# Fitting a nanobody to a bacterial cupin

This site on a bacterial cupin mixes aromatic rings and prolines with acidic and basic side chains. A binder must cover the nonpolar patches while finding room and partners for any polar groups it buries.

Target sequence: MDESLIEIRDYTGAGYQPLIDYASWRVAVMRYSDPYAPEKIERVERHVETDEVFVLLAGQVTLFVGDGETRPERLVPQAMEPLKLYNVKQKVWHTILFSRDASVLIVENRDTGPHNTQFAALTPEQRGLVVETALRNGM

Starting nanobody sequence: EVQLVESGGGLVQPGGSLRLSCAASGGTISSFDIGWFRQAPGKEREFVAAIGWKKGKTAYADSVKGRFTISADNSKNTAYLQMNSLKPEDTAVYYCAKFKGKVIDDWGQGTLVTVSS

Predicted structure:
Amino acid sequence: MDESLIEIRDYTGAGYQPLIDYASWRVAVMRYSDPYAPEKIERVERHVETDEVFVLLAGQVTLFVGDGETRPERLVPQAMEPLKLYNVKQKVWHTILFSRDASVLIVENRDTGPHNTQFAALTPEQRGLVVETALRNGM
Amino acid sequence: EVQLVESGGGLVQPGGSLRLSCAASGGTISSFDIGWFRQAPGKEREFVAAIGWKKGKTAYADSVKGRFTISADNSKNTAYLQMNSLKPEDTAVYYCAKFKGKVIDDWGQGTLVTVSS
């Protein structure tokens, strides 16, 4: 296929990969990677200049979201279902738990990076919730 | 597997300078973006500077613009953070991180910078 007619992208590697950038938006794929092993998830992040749409492509994924001024006051798990759009809102604290075969599609503002992302440490209780969820789901 | 090792931290007086290094092994620094972050006692980790994002394009936190400069030396597989005009508020553990787009793939172990009289 001529790329000028249809741009075709796939991704089978580990972790996050931007695949298509156009105008102000970006489509990326994120797959399991070792830094996202359940016991290694120690922080949440939030993006101050974009919403972030997630679509489950394969495997099992749970989003953890929370509100709070400087850190999440409470994390709420949301197991993803295939073919549903999950739009994590601007400035919402979140992290993500993947099964080893998981893959998600991500749509966000093209100018999203460390410069407009904030981090907060999870409490031991919140880390426990993430690990417990992974065990419950056979991850 | 890329590993990042920070060095160059230490004690410095206000107004002084330090240069931090982030040496990569197991891969080349021109293959990913590099950022510097810092964490002061009792605070969350915050963005400081990034490079390599659009062919050497740099970005800085407002609090360090004009004082800090990020650079990379591909021949040494090392990124640098030149810190000038240091203030007590710059006291923190400084972390090097590799990232792709918005996602941090790995963190270094950190190097302590103390700015004190």
């Amino acid at each position: 296929m001529d790329e000028s007619l249809i741009e075709i992208r796939d991704y089978t590697g580990a972790g996050y990969q931007p695949l298509i950038d156009y105008a102000s938006w970006r489509v990326a794929v994120m797959r399991y990677s070792d830094p996202y092993a359940p016991e290694k998830i120690e922080r949440v992040e939030r993006h101050v200049e974009t919403d972030e749409v997630f679509v489950l492509l394969a495997g099992q994924v749970t989003l953890f979201v929370g509100d709070g001024e400087t850190r999440p006051e409470r994390l709420v798990p949301q197991a993803m279902e295939p073919l549903k759009l999950y739009n994590v809102k601007q400035k919402v604290w979140h992290t993500i738990l993947f099964s080893r075969d998981a893959s998600v599609l991500i749509v966000e503002n093209r100018d999203t990076g460390p410069h407009n992302t904030q981090f907060a440490a999870l409490t031991p209780e919140q880390r426990g919730l993430v690990v417990e969820t992974a065990l419950r789901n056979g991850m | 597997e890329v590993q990042l090792v920070e060095s160059g931290g230490g004690l410095v007086q206000p107004g002084g300078s330090l240069r931090l290094s982030c040496a990569a092994s197991g891969g080349t620094i021109s293959s990913f973006d590099i950022g510097w972050f810092r964490q002061a006692p009792g605070k969350e980790r915050e963005f400081v500077a990034a490079i390599g994002w659009k062919k050497g394009k740099t970005a800085y936190a407002d609090s360090v613009k004009g004082r800090f400069t990020i650079s990379a030396d591909n021949s040494k597989n090392t990124a640098y953070l030149q810190m000038n005009s240091l203030k007590p508020e710059d006291t923190a553990v400084y972390y090097c991180a590799k990232f792709k787009g918005k996602v941090i793939d790995d963190w270094g172990q950190g190097t302590l910078v103390t700015v004190s009289s």

Residues are numbered sequentially along each chain, not by an antibody scheme. Structures and outcomes alike are computed predictions, not measurements. Each round mutates the baseline, the best nanobody so far.

## Round 1

Problem: What do Lys100 to Tyr and Lys102 to Gln do in CDR3?

Solution: Predicted binding is far weaker, with no reliable placement. Lys100 hydrogen-bonds to target Gln17 in the baseline, while Lys102 forms salt bridges with target Glu52 and Glu108. Both positive charges go at once, so neither mutation can be blamed individually.

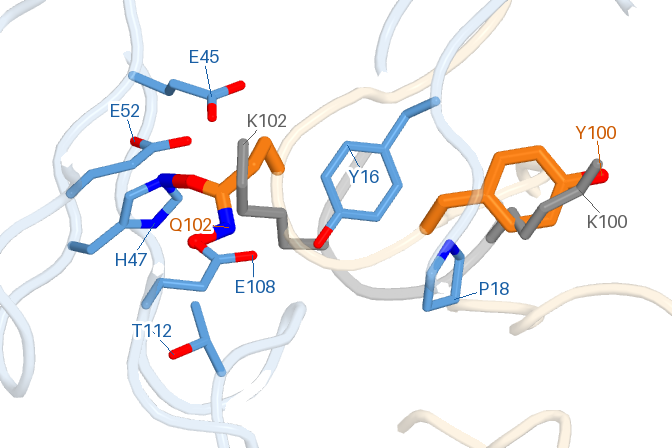
Lys100 to Tyr and Lys102 to Gln near target Tyr16, Glu52 and Glu108, with old side chains gray, new ones orange and target residues blue. Here and below, any dashes link polar atoms that lie close in one sampled model; the text follows the consensus of the predictions, so the two can differ.

## Round 2

Problem: How does CDR3 take Phe99 to Asp, Lys100 to Tyr and Val103 to Ala?

Solution: The variant ranks far lower and lacks a dependable pose. Baseline Phe99 rests on target Pro114, and Val103 on target Tyr16, Met30 and Tyr36. Removing nonpolar bulk plausibly hurts, though Tyr100 may contribute.

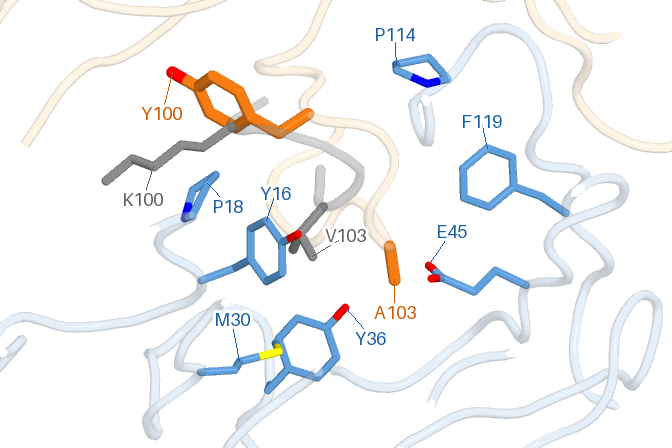
Lys100 to Tyr and Val103 to Ala, overlaid on the baseline pose near target Tyr16, Met30 and Tyr36.

## Round 3

Problem: What follows from Asp105 to Phe in CDR3?

Solution: Predicted binding is essentially unchanged. Either side chain only grazes target Pro35, so the ring apparently finds little to cover. The baseline stays.

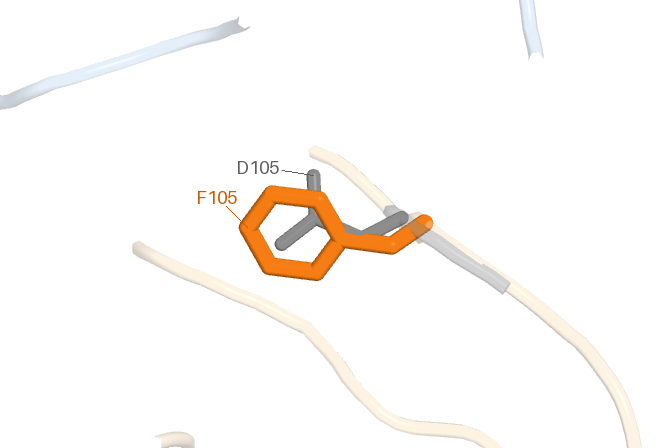
Asp105 to Phe, with no target residue close enough to draw.

## Round 4

Problem: What happens with Gly101 to Asp in CDR3?

Solution: It is predicted to bind far worse, and its placement is uncertain. Gly101 lies lightly against target Tyr16, Pro18, Arg26 and the Thr112–Pro114 loop. Aspartate may not fit there, or CDR3 may need glycine's backbone freedom.

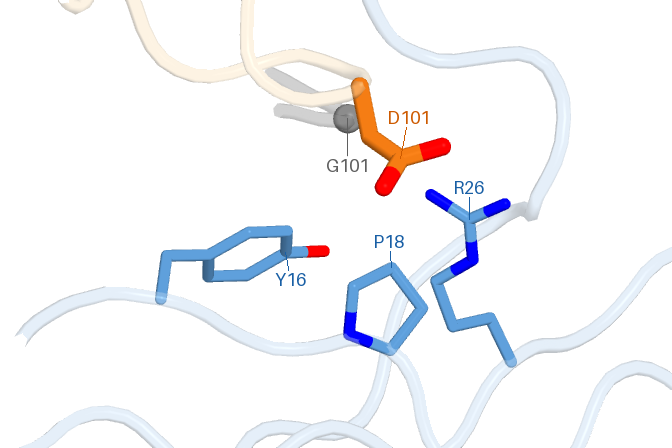
Gly101 to Asp near target Tyr16, Pro18 and Arg26.

## Round 5

Problem: How do Phe99 to Lys and Lys102 to Glu fare in CDR3?

Solution: They rank far lower, without a trustworthy pose. Lysine replaces the ring on target Pro114, and glutamate puts an acid where target Glu52 and Glu108 could repel it. Either may be costly.

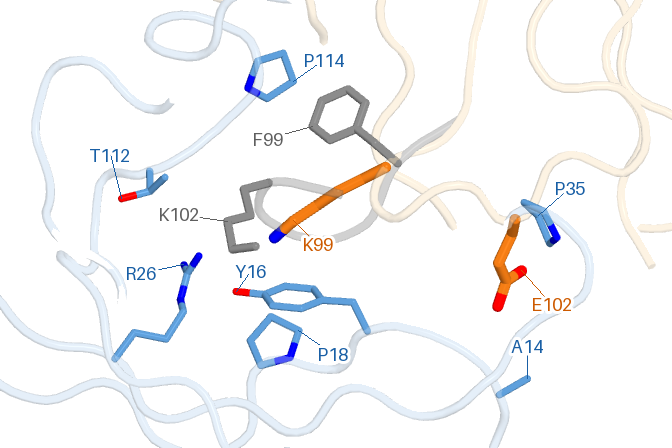
Phe99 to Lys and Lys102 to Glu, overlaid on the baseline pose near target Tyr16, Thr112 and Pro114.

## Round 6

Problem: What comes of Lys54 to Arg in CDR2 with Lys102 to Ser in CDR3?

Solution: Predicted binding is stronger, and both enter the baseline. Ser102 gives up lysine's salt bridges, hydrogen-bonds to target Glu45 and meets target Gly113 and Thr117. The nanobody shifts, bringing its Asp33 and Ala50 onto target Pro114 and its Phe47 onto target Phe119. Neither residue at 54 makes steady contact, so the smaller serine may permit this seating, though it is not tested alone.

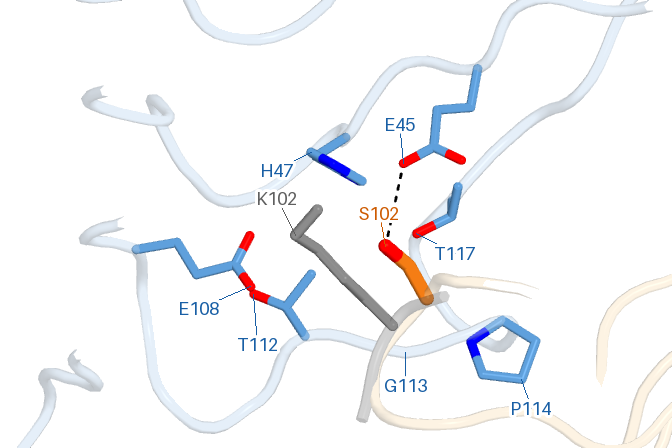
Lys102 to Ser near target Glu45, Gly113 and Thr117.

## Round 7

Problem: How does Gly101 to Asp behave on this baseline?

Solution: Again it ranks far lower, with no reliable pose. Gly101 still skims target Tyr16, Arg26 and the Thr112–Pro114 loop, so the same constraint probably applies.

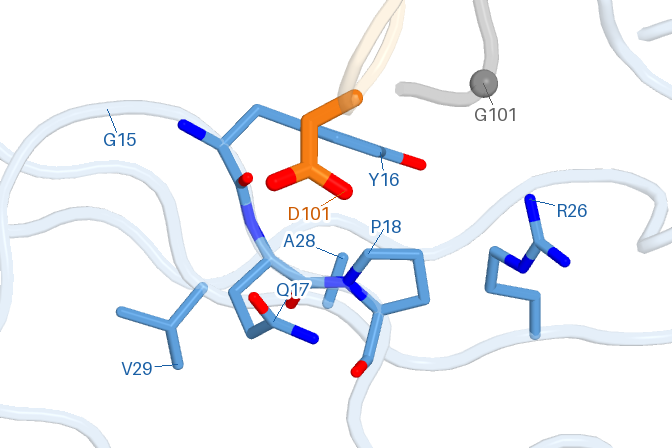
Gly101 to Asp, overlaid on the baseline pose near target Tyr16, Pro18 and Arg26.

## Round 8

Problem: What does Ala50 to Gly do in CDR2?

Solution: The variant is predicted to bind better and becomes the baseline. Alanine presses on target Pro114, which glycine merely brushes. Losing the methyl might relieve crowding, but the contacts alone do not explain the gain.

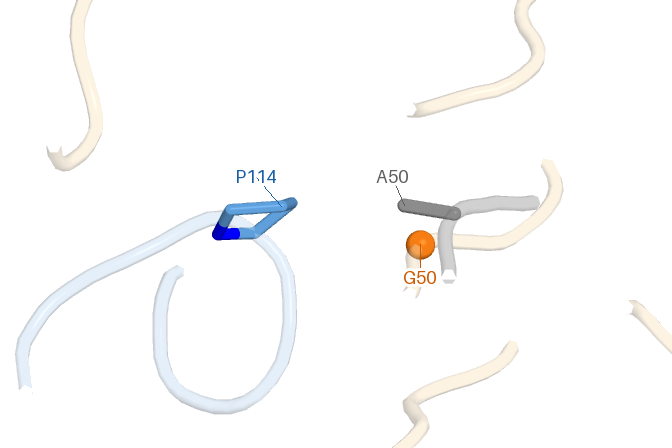
Ala50 to Gly beside target Pro114.

## Round 9

Problem: What about Ile34 to Val in CDR1, with Gly52 to Ser and Lys55 to Ser in CDR2?

Solution: The combination ranks higher and is carried forward. Ser52 lies against target His115, which glycine hardly reached. Ser55 loosens lysine's contact with target Asp111, and Val34, like isoleucine, only grazes target Pro114. No single mutation can take the credit.

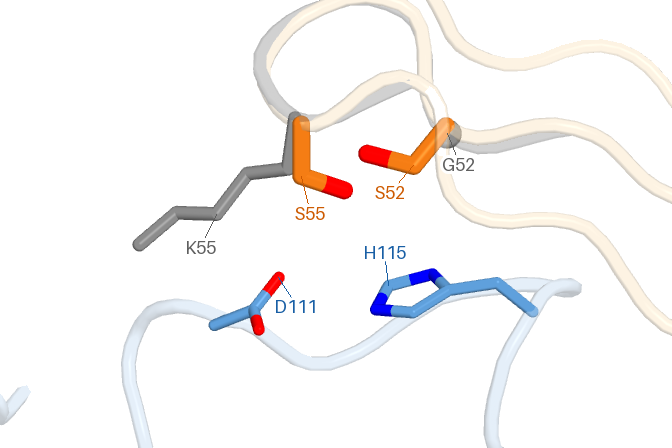
Gly52 to Ser and Lys55 to Ser near target Asp111 and His115.

## Round 10

Problem: How does CDR3 respond to Phe99 to Trp and Gly101 to Thr?

Solution: Predicted binding is much weaker, and no dependable pose emerges. Baseline Phe99 now spans target Pro114 and Phe119. A larger ring there, or a branched side chain in place of Gly101, could crowd the interface.

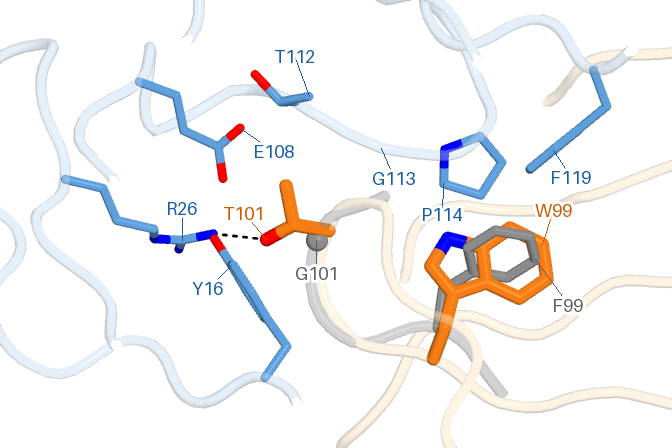
Phe99 to Trp and Gly101 to Thr near target Tyr16, Pro114 and Phe119.

## Round 11

Problem: What results from Val34 to Thr in CDR1 and Ser52 to Gly in CDR2?

Solution: The ranking holds about level, so the baseline stays. Position 34 remains marginal to target Pro114, while Gly52 loses most contact with target His115. That contact seems dispensable, unless threonine compensates.

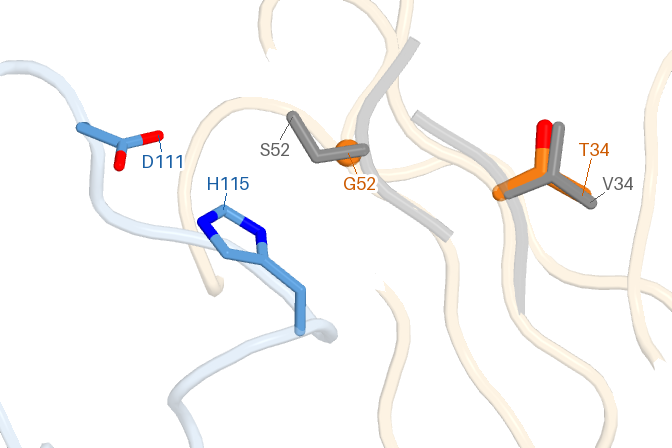
Val34 to Thr and Ser52 to Gly, shown with target Asp111 and His115.

## Round 12

Problem: What do Phe99 to Leu and Ser102 to Thr bring to CDR3?

Solution: This pair is predicted to bind much worse. Leu99 keeps target Pro114 but loses target Phe119. Thr102 retains the hydrogen bond to target Glu45 but loses the one baseline serine makes to target His47. Lost aromatic packing or threonine's extra methyl could be responsible.

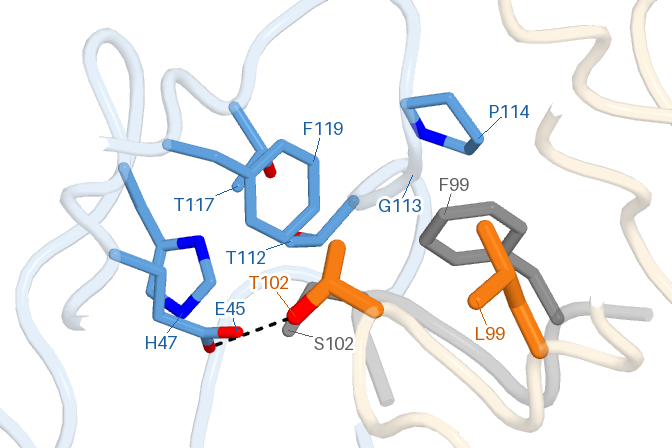
Phe99 to Leu and Ser102 to Thr near target Glu45, His47, Pro114 and Phe119.

## Round 13

Problem: How do Phe99 to Trp and Lys100 to Glu fare in CDR3?

Solution: They rank far lower. Trp99 extends its contacts to target Gly113 and Thr117, while Glu100 loses the hydrogen bond to target Gln17, which its carboxylate cannot donate. Nanobody Ser102 also changes hydrogen-bond partners, suggesting a disturbed loop, but the cause is not isolated.

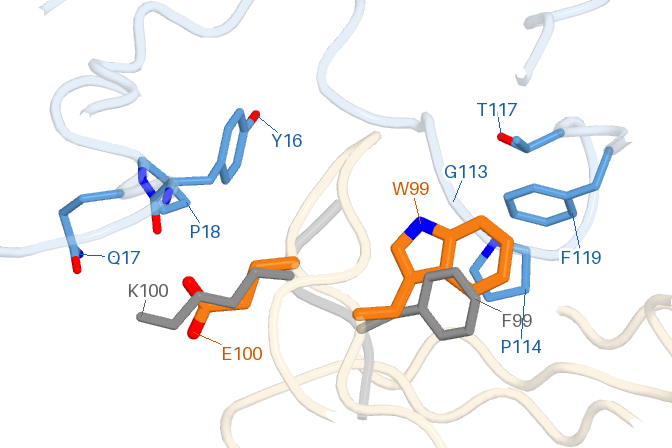
Phe99 to Trp and Lys100 to Glu near target Gln17, Pro114 and Phe119.

## Round 14

Problem: What follows from Trp53 to Leu in CDR2 and Asp105 to Glu in CDR3?

Solution: Predicted binding is stronger, and both join the baseline. Position 53 makes no steady contact before or after, and Glu105 just reaches target Tyr16. Nanobody Lys100 gains contact with target Pro18, while Ser102 loses its hydrogen bond to target His47. These small changes leave the gain largely unexplained.

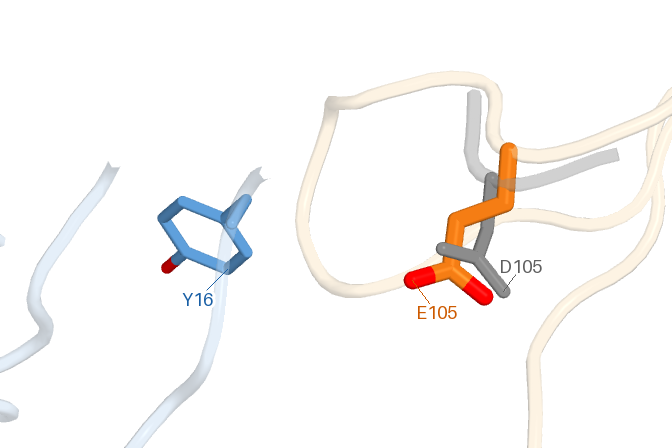
Asp105 to Glu near target Tyr16.

## Round 15

Problem: What happens with Lys100 to Pro and Gly101 to Arg in CDR3?

Solution: The design ranks far lower and cannot be placed reliably. Proline stiffens the backbone and cannot donate lysine's hydrogen bond to target Gln17. Arginine adds bulk and positive charge near target Arg26. Either could unseat the loop.

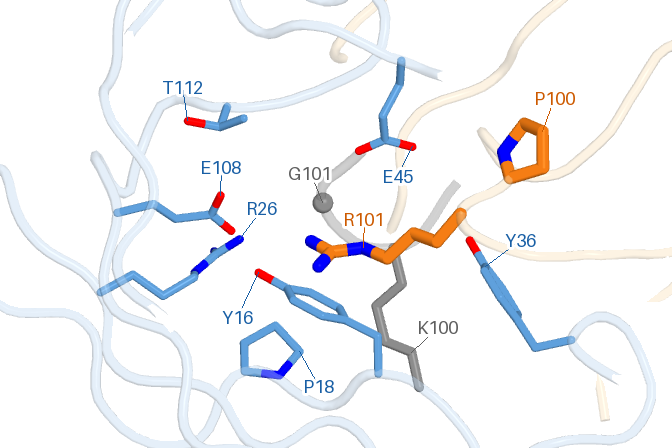
Lys100 to Pro and Gly101 to Arg, overlaid on the baseline pose near target Tyr16, Pro18 and Arg26.

## Round 16

Problem: How does CDR2 take Ser55 to Ala and Thr58 to Val?

Solution: It is predicted to bind worse. Ser55 brushes target Asp111, whereas Ala55 settles against target His115, which position 58 grazes either way. Removing hydroxyls may suit this polar edge poorly, though the contacts show no clear cause.

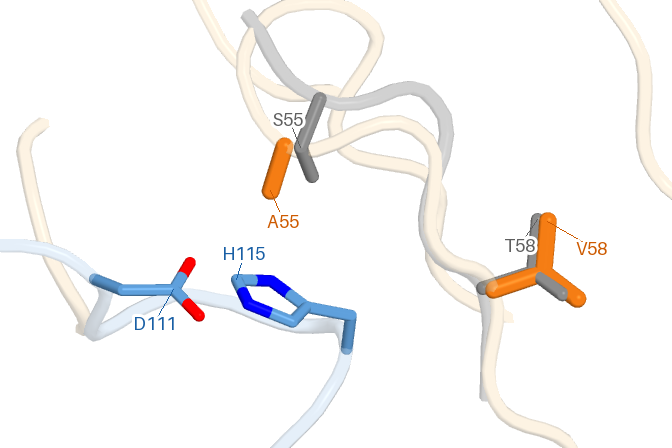
Ser55 to Ala and Thr58 to Val near target Asp111 and His115.

## Round 17

Problem: What does Ile104 to Glu do in CDR3?

Solution: Predicted binding is far weaker. Isoleucine lightly touches target Arg43 and Phe119, while glutamate forms a salt bridge with Arg43. The ion pair may not repay the cost of stripping water from a charge in partly nonpolar surroundings.

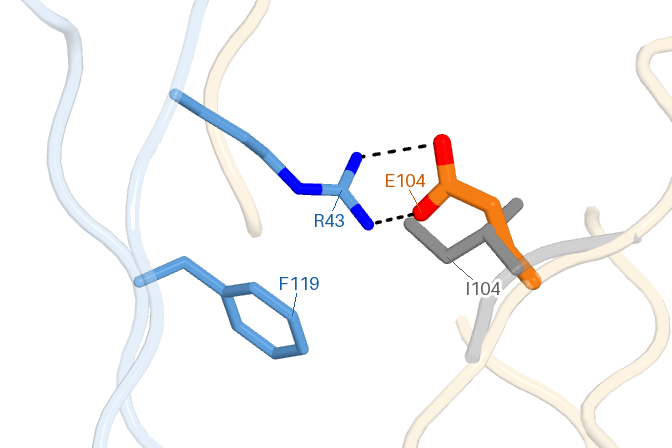
Ile104 to Glu near target Arg43 and Phe119.

## Round 18

Problem: What comes of Lys57 to Ser and Thr58 to Tyr in CDR2?

Solution: The variant ranks far lower. Lys57's salt bridge to target Asp111 and its packing on target His115 disappear, and neither new residue holds steady contact. Nanobody Asp33 also leaves target Pro114. Lys57 may be an anchor, though tyrosine's bulk could contribute.

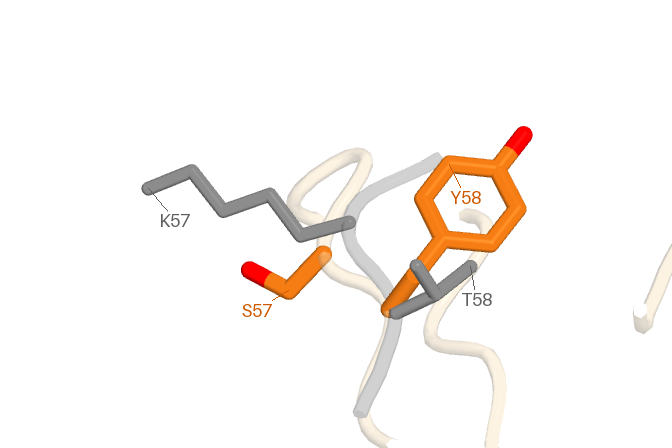
Lys57 to Ser and Thr58 to Tyr, with the old binder overlaid on the new pose and no target residue close enough to draw.

## What this target wants

The best design, from round 14, has a confidently modelled interface and is predicted to bind far better than the start. It carries Val34, Gly50, Ser52, Leu53, Arg54, Ser55, Ser102 and Glu105.

Final sequence: EVQLVESGGGLVQPGGSLRLSCAASGGTISSFDVGWFRQAPGKEREFVAGISLRSGKTAYADSVKGRFTISADNSKNTAYLQMNSLKPEDTAVYYCAKFKGSVIEDWGQGTLVTVSS

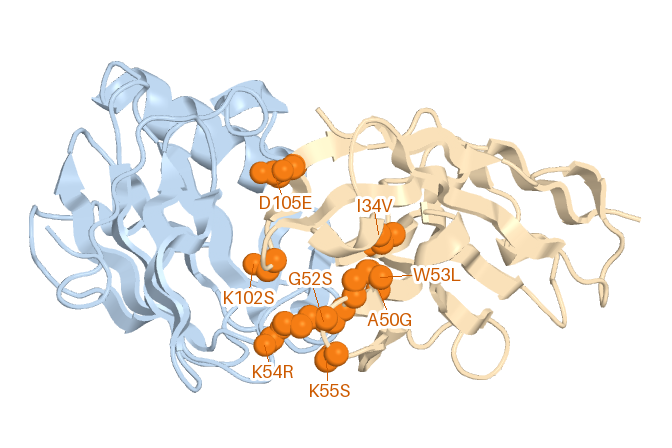
The final complex, with the target pale blue, the binder pale orange and side chains that differ from the start as orange spheres.

The predictions favor nonpolar cover from the nanobody: Phe99 across target Pro114 and Phe119, framework Phe37 and Phe47 on Phe119, and Val103 against target Tyr16, Met30 and Tyr36. They favor lysines at 100 and 57, reaching target Gln17 and Asp111, and a small hydroxyl side chain, Ser102, beside target Glu45. These preferences rest on modelled contacts and combined mutations.

Single mutations give firmer guidance: the predictions favor glycine over alanine at binder position 50, Gly101 over aspartate and Ile104 over glutamate. They argue against adding bulk at 101, or trading a nonpolar side chain for a charge merely to gain a salt bridge.